Mutations in an antibody Fv designed against a bacterial DUF5615 protein

The target was a bacterial DUF5615 domain-containing protein, with the sequence: MSRIFICLYLDEDVNVLVADLLHARGFDVITTRDAGQLHATDAEQLAYAISQARTLVTHNRTDFEELIQKYFDLGQTHYGVIFAVRRSPQEIAQRLLAILNQITSDEMQNQVRYI

The starting Fv, numbered sequentially along each chain, was: VH: EVQLLESGGGLVQPGGSLRLSCAASGFTFSKKVMSWVRQAPGKGLEWVSAISGRGIQTYYADSVKGRFTISRDNSKNTLYLQMNSLRAEDTAVYYCARARSIFSWAFDLWGRGTLVTVSS VL: QSVLTQPPSVSAAPGQKVTISCSGSSSNIGGSLVSWYQQLPGTAPKLLIYDNDKRASGIPDRFSGSKSGTSATLGITGLQTGDEADYYCGTLDNSLNAYVFGGGTKLTVL

Predicted structure:
Amino acid sequence: MSRIFICLYLDEDVNVLVADLLHARGFDVITTRDAGQLHATDAEQLAYAISQARTLVTHNRTDFEELIQKYFDLGQTHYGVIFAVRRSPQEIAQRLLAILNQITSDEMQNQVRYI
Amino acid sequence: EVQLLESGGGLVQPGGSLRLSCAASGFTFSKKVMSWVRQAPGKGLEWVSAISGRGIQTYYADSVKGRFTISRDNSKNTLYLQMNSLRAEDTAVYYCARARSIFSWAFDLWGRGTLVTVSS
Amino acid sequence: QSVLTQPPSVSAAPGQKVTISCSGSSSNIGGSLVSWYQQLPGTAPKLLIYDNDKRASGIPDRFSGSKSGTSATLGITGLQTGDEADYYCGTLDNSLNAYVFGGGTKLTVL
């Protein structure tokens, strides 16, 4: 995959307005609803994001840290996870834009960030 | 009892080599990220290196890349630091430390340290 | 020299409160979880605070941590003479792919 820019996958708990705000800035973002994953488990959602070479954005730190621990222990690749504190969609989008404008897709690989 | 015990420090000339060891007990060593942290006399803490529980992933401070090698032997519950091409600025107490999790590397267990002196 | 900036020293009388700041960037404090360490004279460091604001086992509630933007703060209330030590912040830096400490703050209890 020769992407330069991070492509995002938003968990179902992240306000879809975040996706709209980032789309307005020209970034590639899909939601759980767009992907048909509304009933998927956390493990299935992470696997889907990885299958699409996308960085997962979620509010669910505990469950996804457990999954990421398994990837780390086995040396398996993921395309990054961003744990967002619950904030207004505008503030979450602003914090995501700071990452999207500074970090390439390759640099986000196997990274975890907390916003 | 949960503890970390470092050994292998000593006096060495510039350009020389030393190998540090850290014996771990009282916890599941193979599941923990382990790290070396050093402190020069009268100075602050400087992170040196870390290694994942299975040894697959290694990390180094820029100041030591290419000269130091972190490794572990999970069958002996032992962490190692091979230090080559030593310089005077490597003089420090070297601590073995255990990371609480892979997400923060909060070092929740420390050894007493071992002194390395690089001097001609 | 240190990636994270702390004041070199702070002081206060027994029973008073102090705060110790730690200033970083978006690649470390802004996106990673902050820890605080206490180093009593002649001893190894000890974890005080992890995950920005959680106290390590056995640490009294007069120690607290917080984070805002690219800065973190350690608070100590009810100062005791036994709190006289060096204090370090630390966190992962995603650009360096490394752990970084602050330069340390010497707390003197007068």

All structures and effects on binding described here were computed predictions, not measurements.

The first trial changed light-chain S to L at position 27 and N to G at position 94, and predicted binding was greatly reduced. S27, in CDR-L1, had only grazed target R113, while N94, in CDR-L3, had rested against Q111 on the same target strand. The variant could not be placed on the target with confidence, so neither mutation could be singled out, and the starting design remained the best so far.

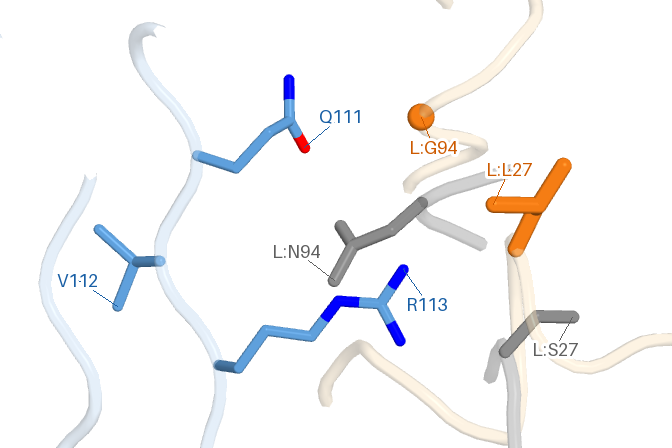
Light-chain S to L at position 27 and N to G at position 94 near target Q111, V112 and R113, with old side chains gray, new ones orange and target residues blue. Dashes in these pictures mark polar contacts in a single prediction; a bond that most other predictions lack is treated as absent in the text.

Light-chain N to L at position 94, tried alone, sharply reduced predicted binding. Leucine is close to asparagine in size but offers a nonpolar surface where the amide had met target Q111. No reliable complex emerged, and the original contact did not explain so large a loss. The mutation was dropped.

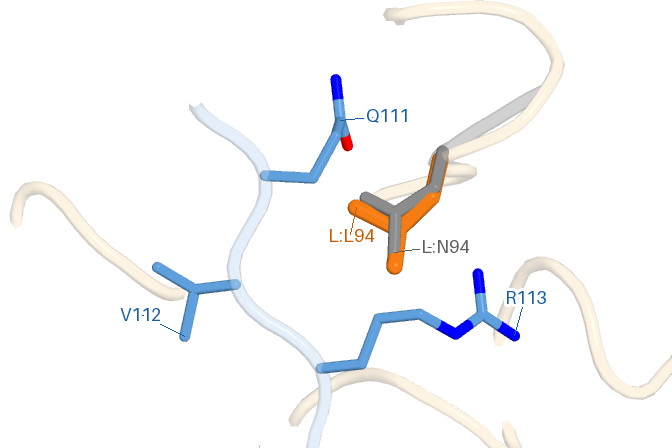
Light-chain N to L at position 94, laid onto the earlier design's pose beside target Q111, V112 and R113.

With light-chain G to V at position 31, predicted binding was much reduced. G31, in CDR-L1, had formed a backbone-to-backbone hydrogen bond with target Y114. Valine kept that bond and added contact with target R113, but light-chain S26 lost its backbone hydrogen bond to that arginine. The branched side chain may have disturbed the fit of the loop along the strand, and glycine was retained.

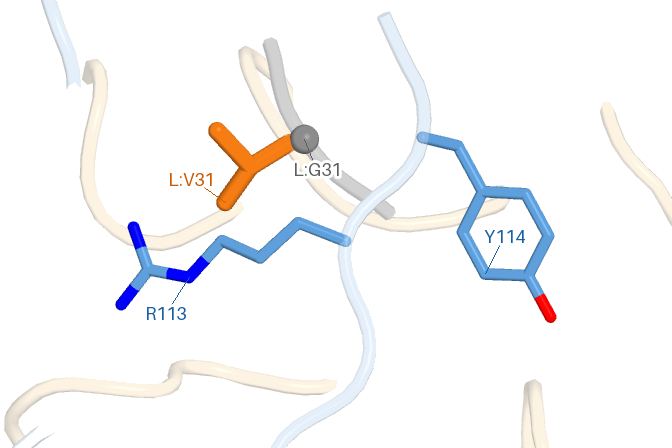
Light-chain G to V at position 31, with target R113 and Y114.

Heavy-chain S to A at position 52 and F to M at position 103 together reduced predicted binding severely. S52, in CDR-H2, had lain against target F72. F103, in CDR-H3, had bridged E65 and I68 of a target helix and V112 of the strand. A flexible methionine might fill that space less well than a flat ring, but the variant's position was uncertain and the two effects could not be separated. Neither mutation was kept.

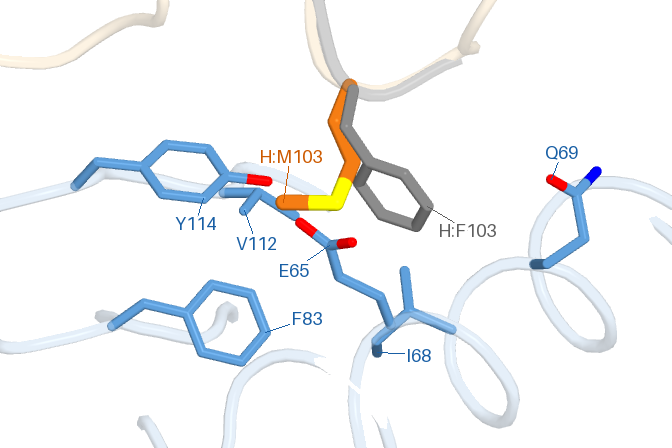
Heavy-chain F to M at position 103, laid onto the earlier design's pose near target E65, I68 and V112.

Changing light-chain D to W at position 51 also left predicted binding greatly reduced. D51, in CDR-L2, had made a salt bridge with target R61. Tryptophan removed the negative charge and added a bulky ring, either of which could account for the lack of a dependable docked structure. Aspartate stayed.

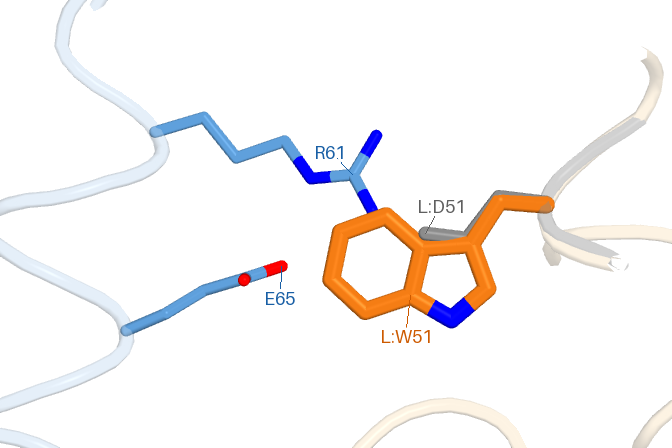
Light-chain D to W at position 51, laid onto the earlier design's pose beside target R61 and E65.

The next trial paired heavy-chain F to L at position 103 with light-chain S to D at position 32, and predicted binding was strongly reduced. Leucine offered less surface to target E65, I68 and V112, while aspartate put a charge where serine had just brushed target Y114. Either could have been costly, and with no trustworthy arrangement of the complex to inspect, the cause stayed open. Both were discarded.

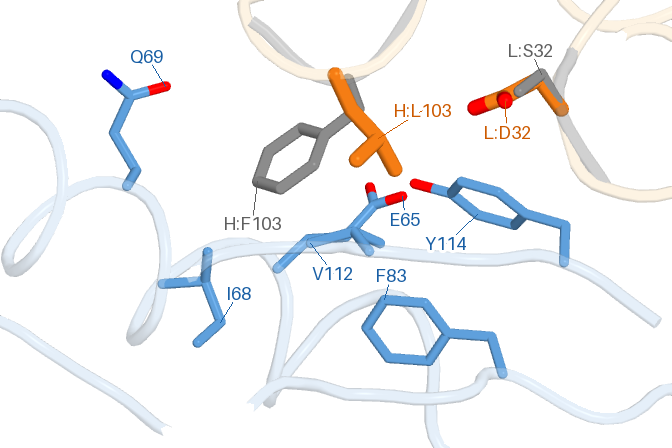
Heavy-chain F to L at position 103 and light-chain S to D at position 32, laid onto the earlier design's pose near target I68, V112 and Y114.

Light-chain N to R at position 97 improved predicted binding. The asparagine, in CDR-L3, had scarcely reached target Q111. The longer arginine hydrogen-bonded to the backbone of target D106, E107 and Q109, where a helix gives way to a loop. Helix ends expose carbonyl oxygens, which probably suited its positively charged, hydrogen-donating guanidinium group. Light-chain N94 also gained hydrogen bonds to target Q111 and R113. This variant became the best design so far.

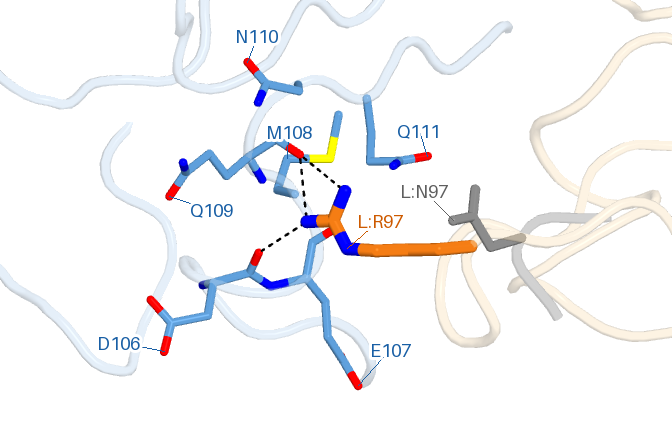
Light-chain N to R at position 97, with target D106, E107, Q109 and Q111.

On that design, heavy-chain Q to I at position 57 and I to S at position 102 greatly reduced predicted binding. Q57, in CDR-H2, had hydrogen-bonded to the backbone of target F72 and contacted both F72 and G75. I102, in CDR-H3, had lain across target I68, Q69 and F72. An isoleucine side chain cannot make that hydrogen bond, and serine offers little nonpolar surface, so both mutations plausibly weakened the hold around F72. No convincing complex was predicted, and the pair was set aside.

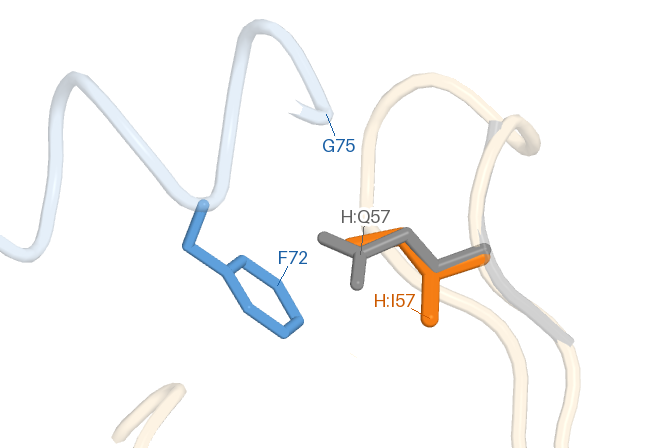
Heavy-chain Q to I at position 57, laid onto the earlier design's pose beside target F72 and G75.

When light-chain S to T at position 26 was combined with S to V at position 27, predicted binding was improved. Threonine preserved serine's hydrogen bond to target Q102 and its backbone bond to target R113, and added close contact with Q102 and I103, presumably through its extra methyl group. V27 only skimmed target I103 and R113, and light-chain R97 lost its bond to the target E107 backbone. The contacts pointed toward threonine, though the trial did not isolate it. Both mutations were carried forward.

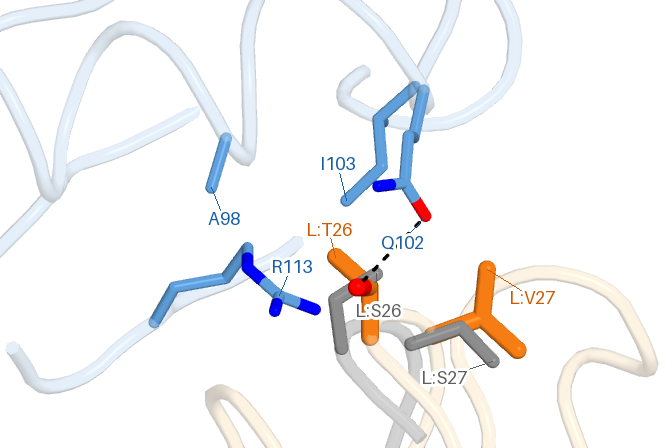
Light-chain S to T at position 26 and S to V at position 27, with target Q102, I103 and R113.

Heavy-chain I to F at position 102, together with light-chain R to K at position 97, left predicted binding much reduced. The larger ring may have crowded target I68, Q69 and F72, where isoleucine had fitted. Lysine kept the positive charge but lacked the broad guanidinium group that could span the target backbone at D106 and Q109. The binding mode became uncertain, leaving both explanations possible, and neither mutation was adopted.

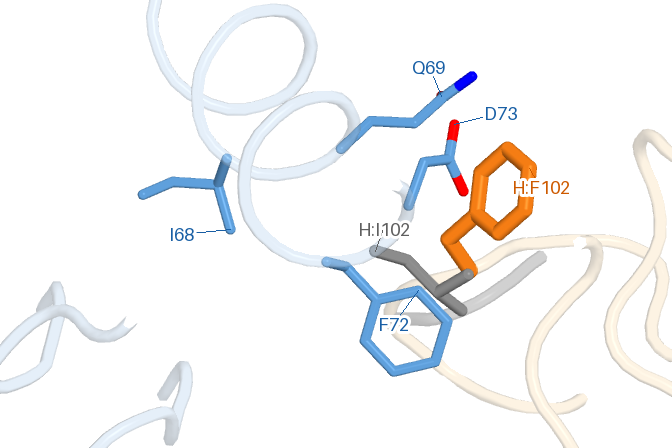
Heavy-chain I to F at position 102, with target I68, Q69, F72 and D73.

After heavy-chain I to H at position 56 and light-chain S to Y at position 95, predicted binding was essentially unchanged. Histidine, in CDR-H2, met target L74 as isoleucine had. Tyrosine, in CDR-L3, gave up serine's hydrogen bond to target E107 and made only slight contact there, while light-chain R97 regained its bond to the E107 backbone. These positions appeared tolerant, unless opposing effects had cancelled. The best design so far stood.

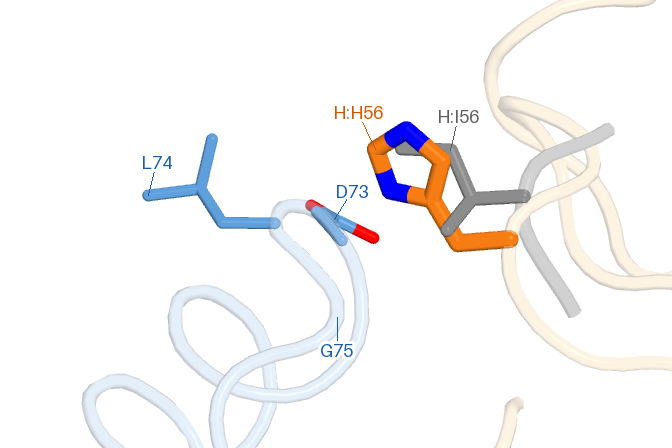
Heavy-chain I to H at position 56, with target D73, L74 and G75.

Heavy-chain V to M at position 33 and light-chain N to L at position 94 jointly improved predicted binding. Methionine, in CDR-H1, lay against target F72 as valine had. L94 gave up asparagine's hydrogen bonds to target Q111 and R113 but nestled among target I103, E107, Q111 and R113, whose carbon-rich portions can accommodate a nonpolar group. Light-chain S32 and the backbone of light-chain V27 gained hydrogen bonds to R113, while heavy-chain I102 lost contact with target I68. Both mutations entered the best design so far.

The same leucine had greatly reduced predicted binding in the starting design. Its effect therefore seemed to depend on its surroundings, which now included light-chain T26, V27 and R97 as well as heavy-chain M33. The gain could not be assigned to either new mutation alone.

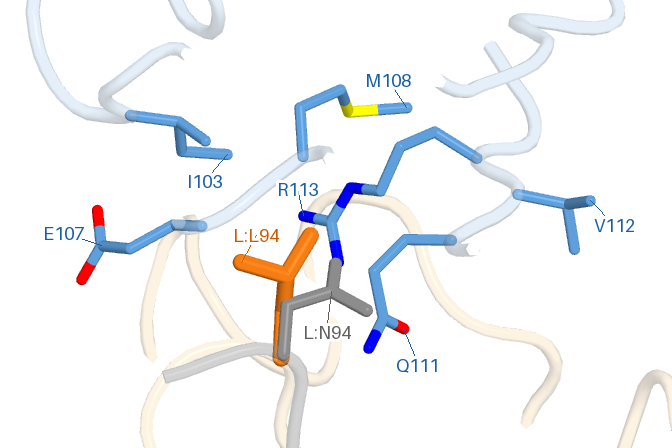
Light-chain N to L at position 94, with target I103, E107, Q111 and R113.

Reverting light-chain V to S at position 27 left predicted binding about unchanged. The hydrogen bond to target R113 came from the residue's backbone and survived the swap, while light-chain T26 picked up contact with target I103. Valine's side chain thus seemed to contribute little here, consistent with threonine having supplied the earlier gain. The design retained V27.

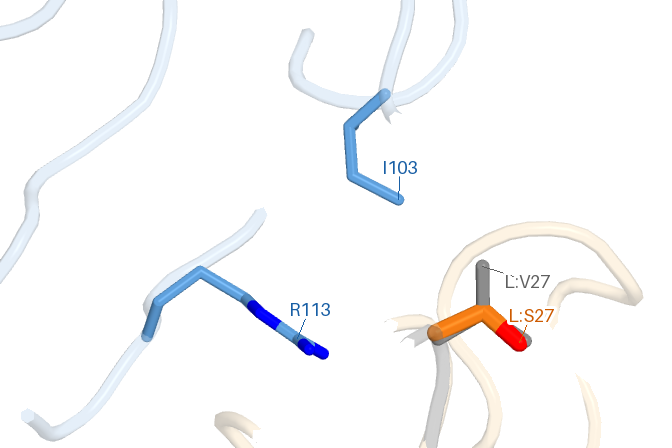
Light-chain V to S at position 27, with target I103 and R113.

Predicted binding was also effectively unchanged by heavy-chain Y to M at position 59 with light-chain G to L at position 30. Methionine, in CDR-H2, maintained tyrosine's contact with target F72. Leucine, like the glycine before it in CDR-L1, only grazed target R113 and Y114, adding a faint touch on target A98. Light-chain R97 lost its bond to the target E107 backbone. The added bulk apparently found little to grip, and the pair was not kept.

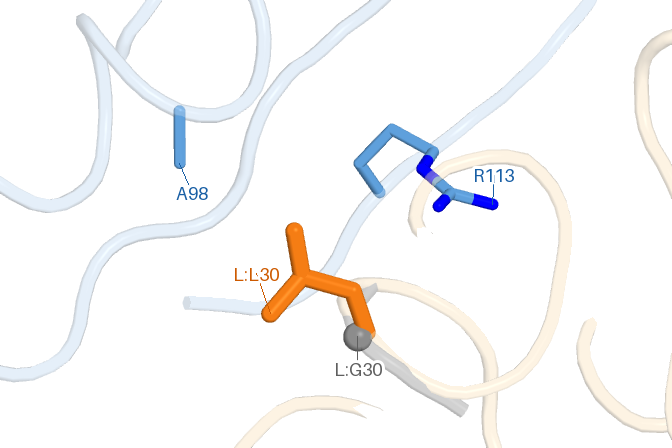
Light-chain G to L at position 30, with target A98 and R113.

Heavy-chain F to L at position 103, now made alone, greatly reduced predicted binding. Phenylalanine had spanned target E65, I68 and V112, and without it the Fv had no well-defined placement. Since leucine is also hydrophobic, the site seemed to need the ring's size or flat shape. That reading fitted the earlier losses when methionine or leucine occupied this position alongside other mutations. Phenylalanine was retained.

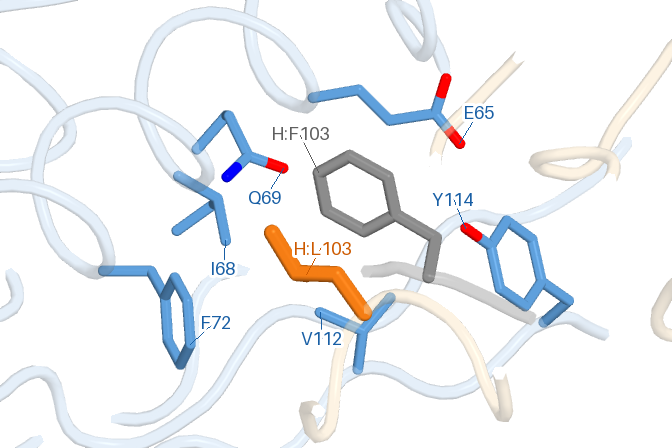
Heavy-chain F to L at position 103, laid onto the earlier design's pose near target E65, I68 and V112.

The best design overall carried heavy-chain M33 and light-chain T26, V27, L94 and R97. Its predicted binding was greatly improved over the start, and its interface was modelled with confidence.

Its sequence was: VH: EVQLLESGGGLVQPGGSLRLSCAASGFTFSKKMMSWVRQAPGKGLEWVSAISGRGIQTYYADSVKGRFTISRDNSKNTLYLQMNSLRAEDTAVYYCARARSIFSWAFDLWGRGTLVTVSS VL: QSVLTQPPSVSAAPGQKVTISCSGSTVNIGGSLVSWYQQLPGTAPKLLIYDNDKRASGIPDRFSGSKSGTSATLGITGLQTGDEADYYCGTLDLSLRAYVFGGGTKLTVL

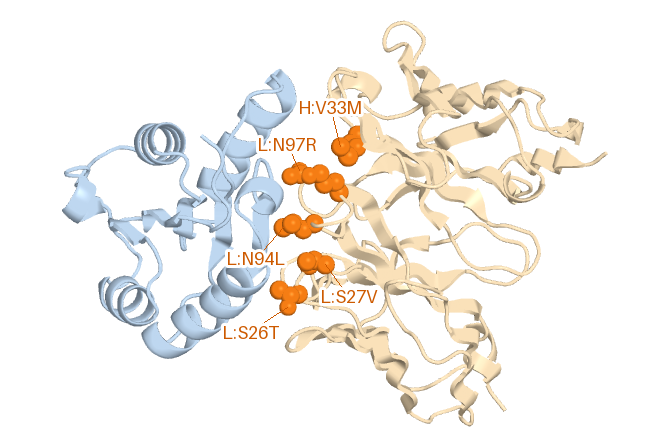
The whole final complex, with the target pale blue, the Fv pale orange and side chains that differ from the start as orange spheres.

On the heavy-chain side, the predictions favored a phenylalanine at position 103 between target I68 and V112, with M33, S52, Q57, Y59 and I102 gathered around target F72. Keeping the polar Q57 and aliphatic I102 was the safer course, although each was replaced only in a paired trial.

On the light-chain side, they favored an acidic residue at position 51 opposite target R61, arginine at 97 for the target backbone from D106 to Q109, and threonine at 26 beside target Q102. They also favored a CDR-L1 backbone able to hydrogen-bond with target R113 and Y114, with glycine at 31. Leucine at 94 was favored only in company with the other retained mutations. Heavy-chain 56 and 59 and light-chain 27, 30 and 95 appeared more forgiving. The predictions argued most directly against a smaller aliphatic side chain at heavy-chain 103, a branched one at light-chain 31, and a large neutral ring in place of light-chain D51.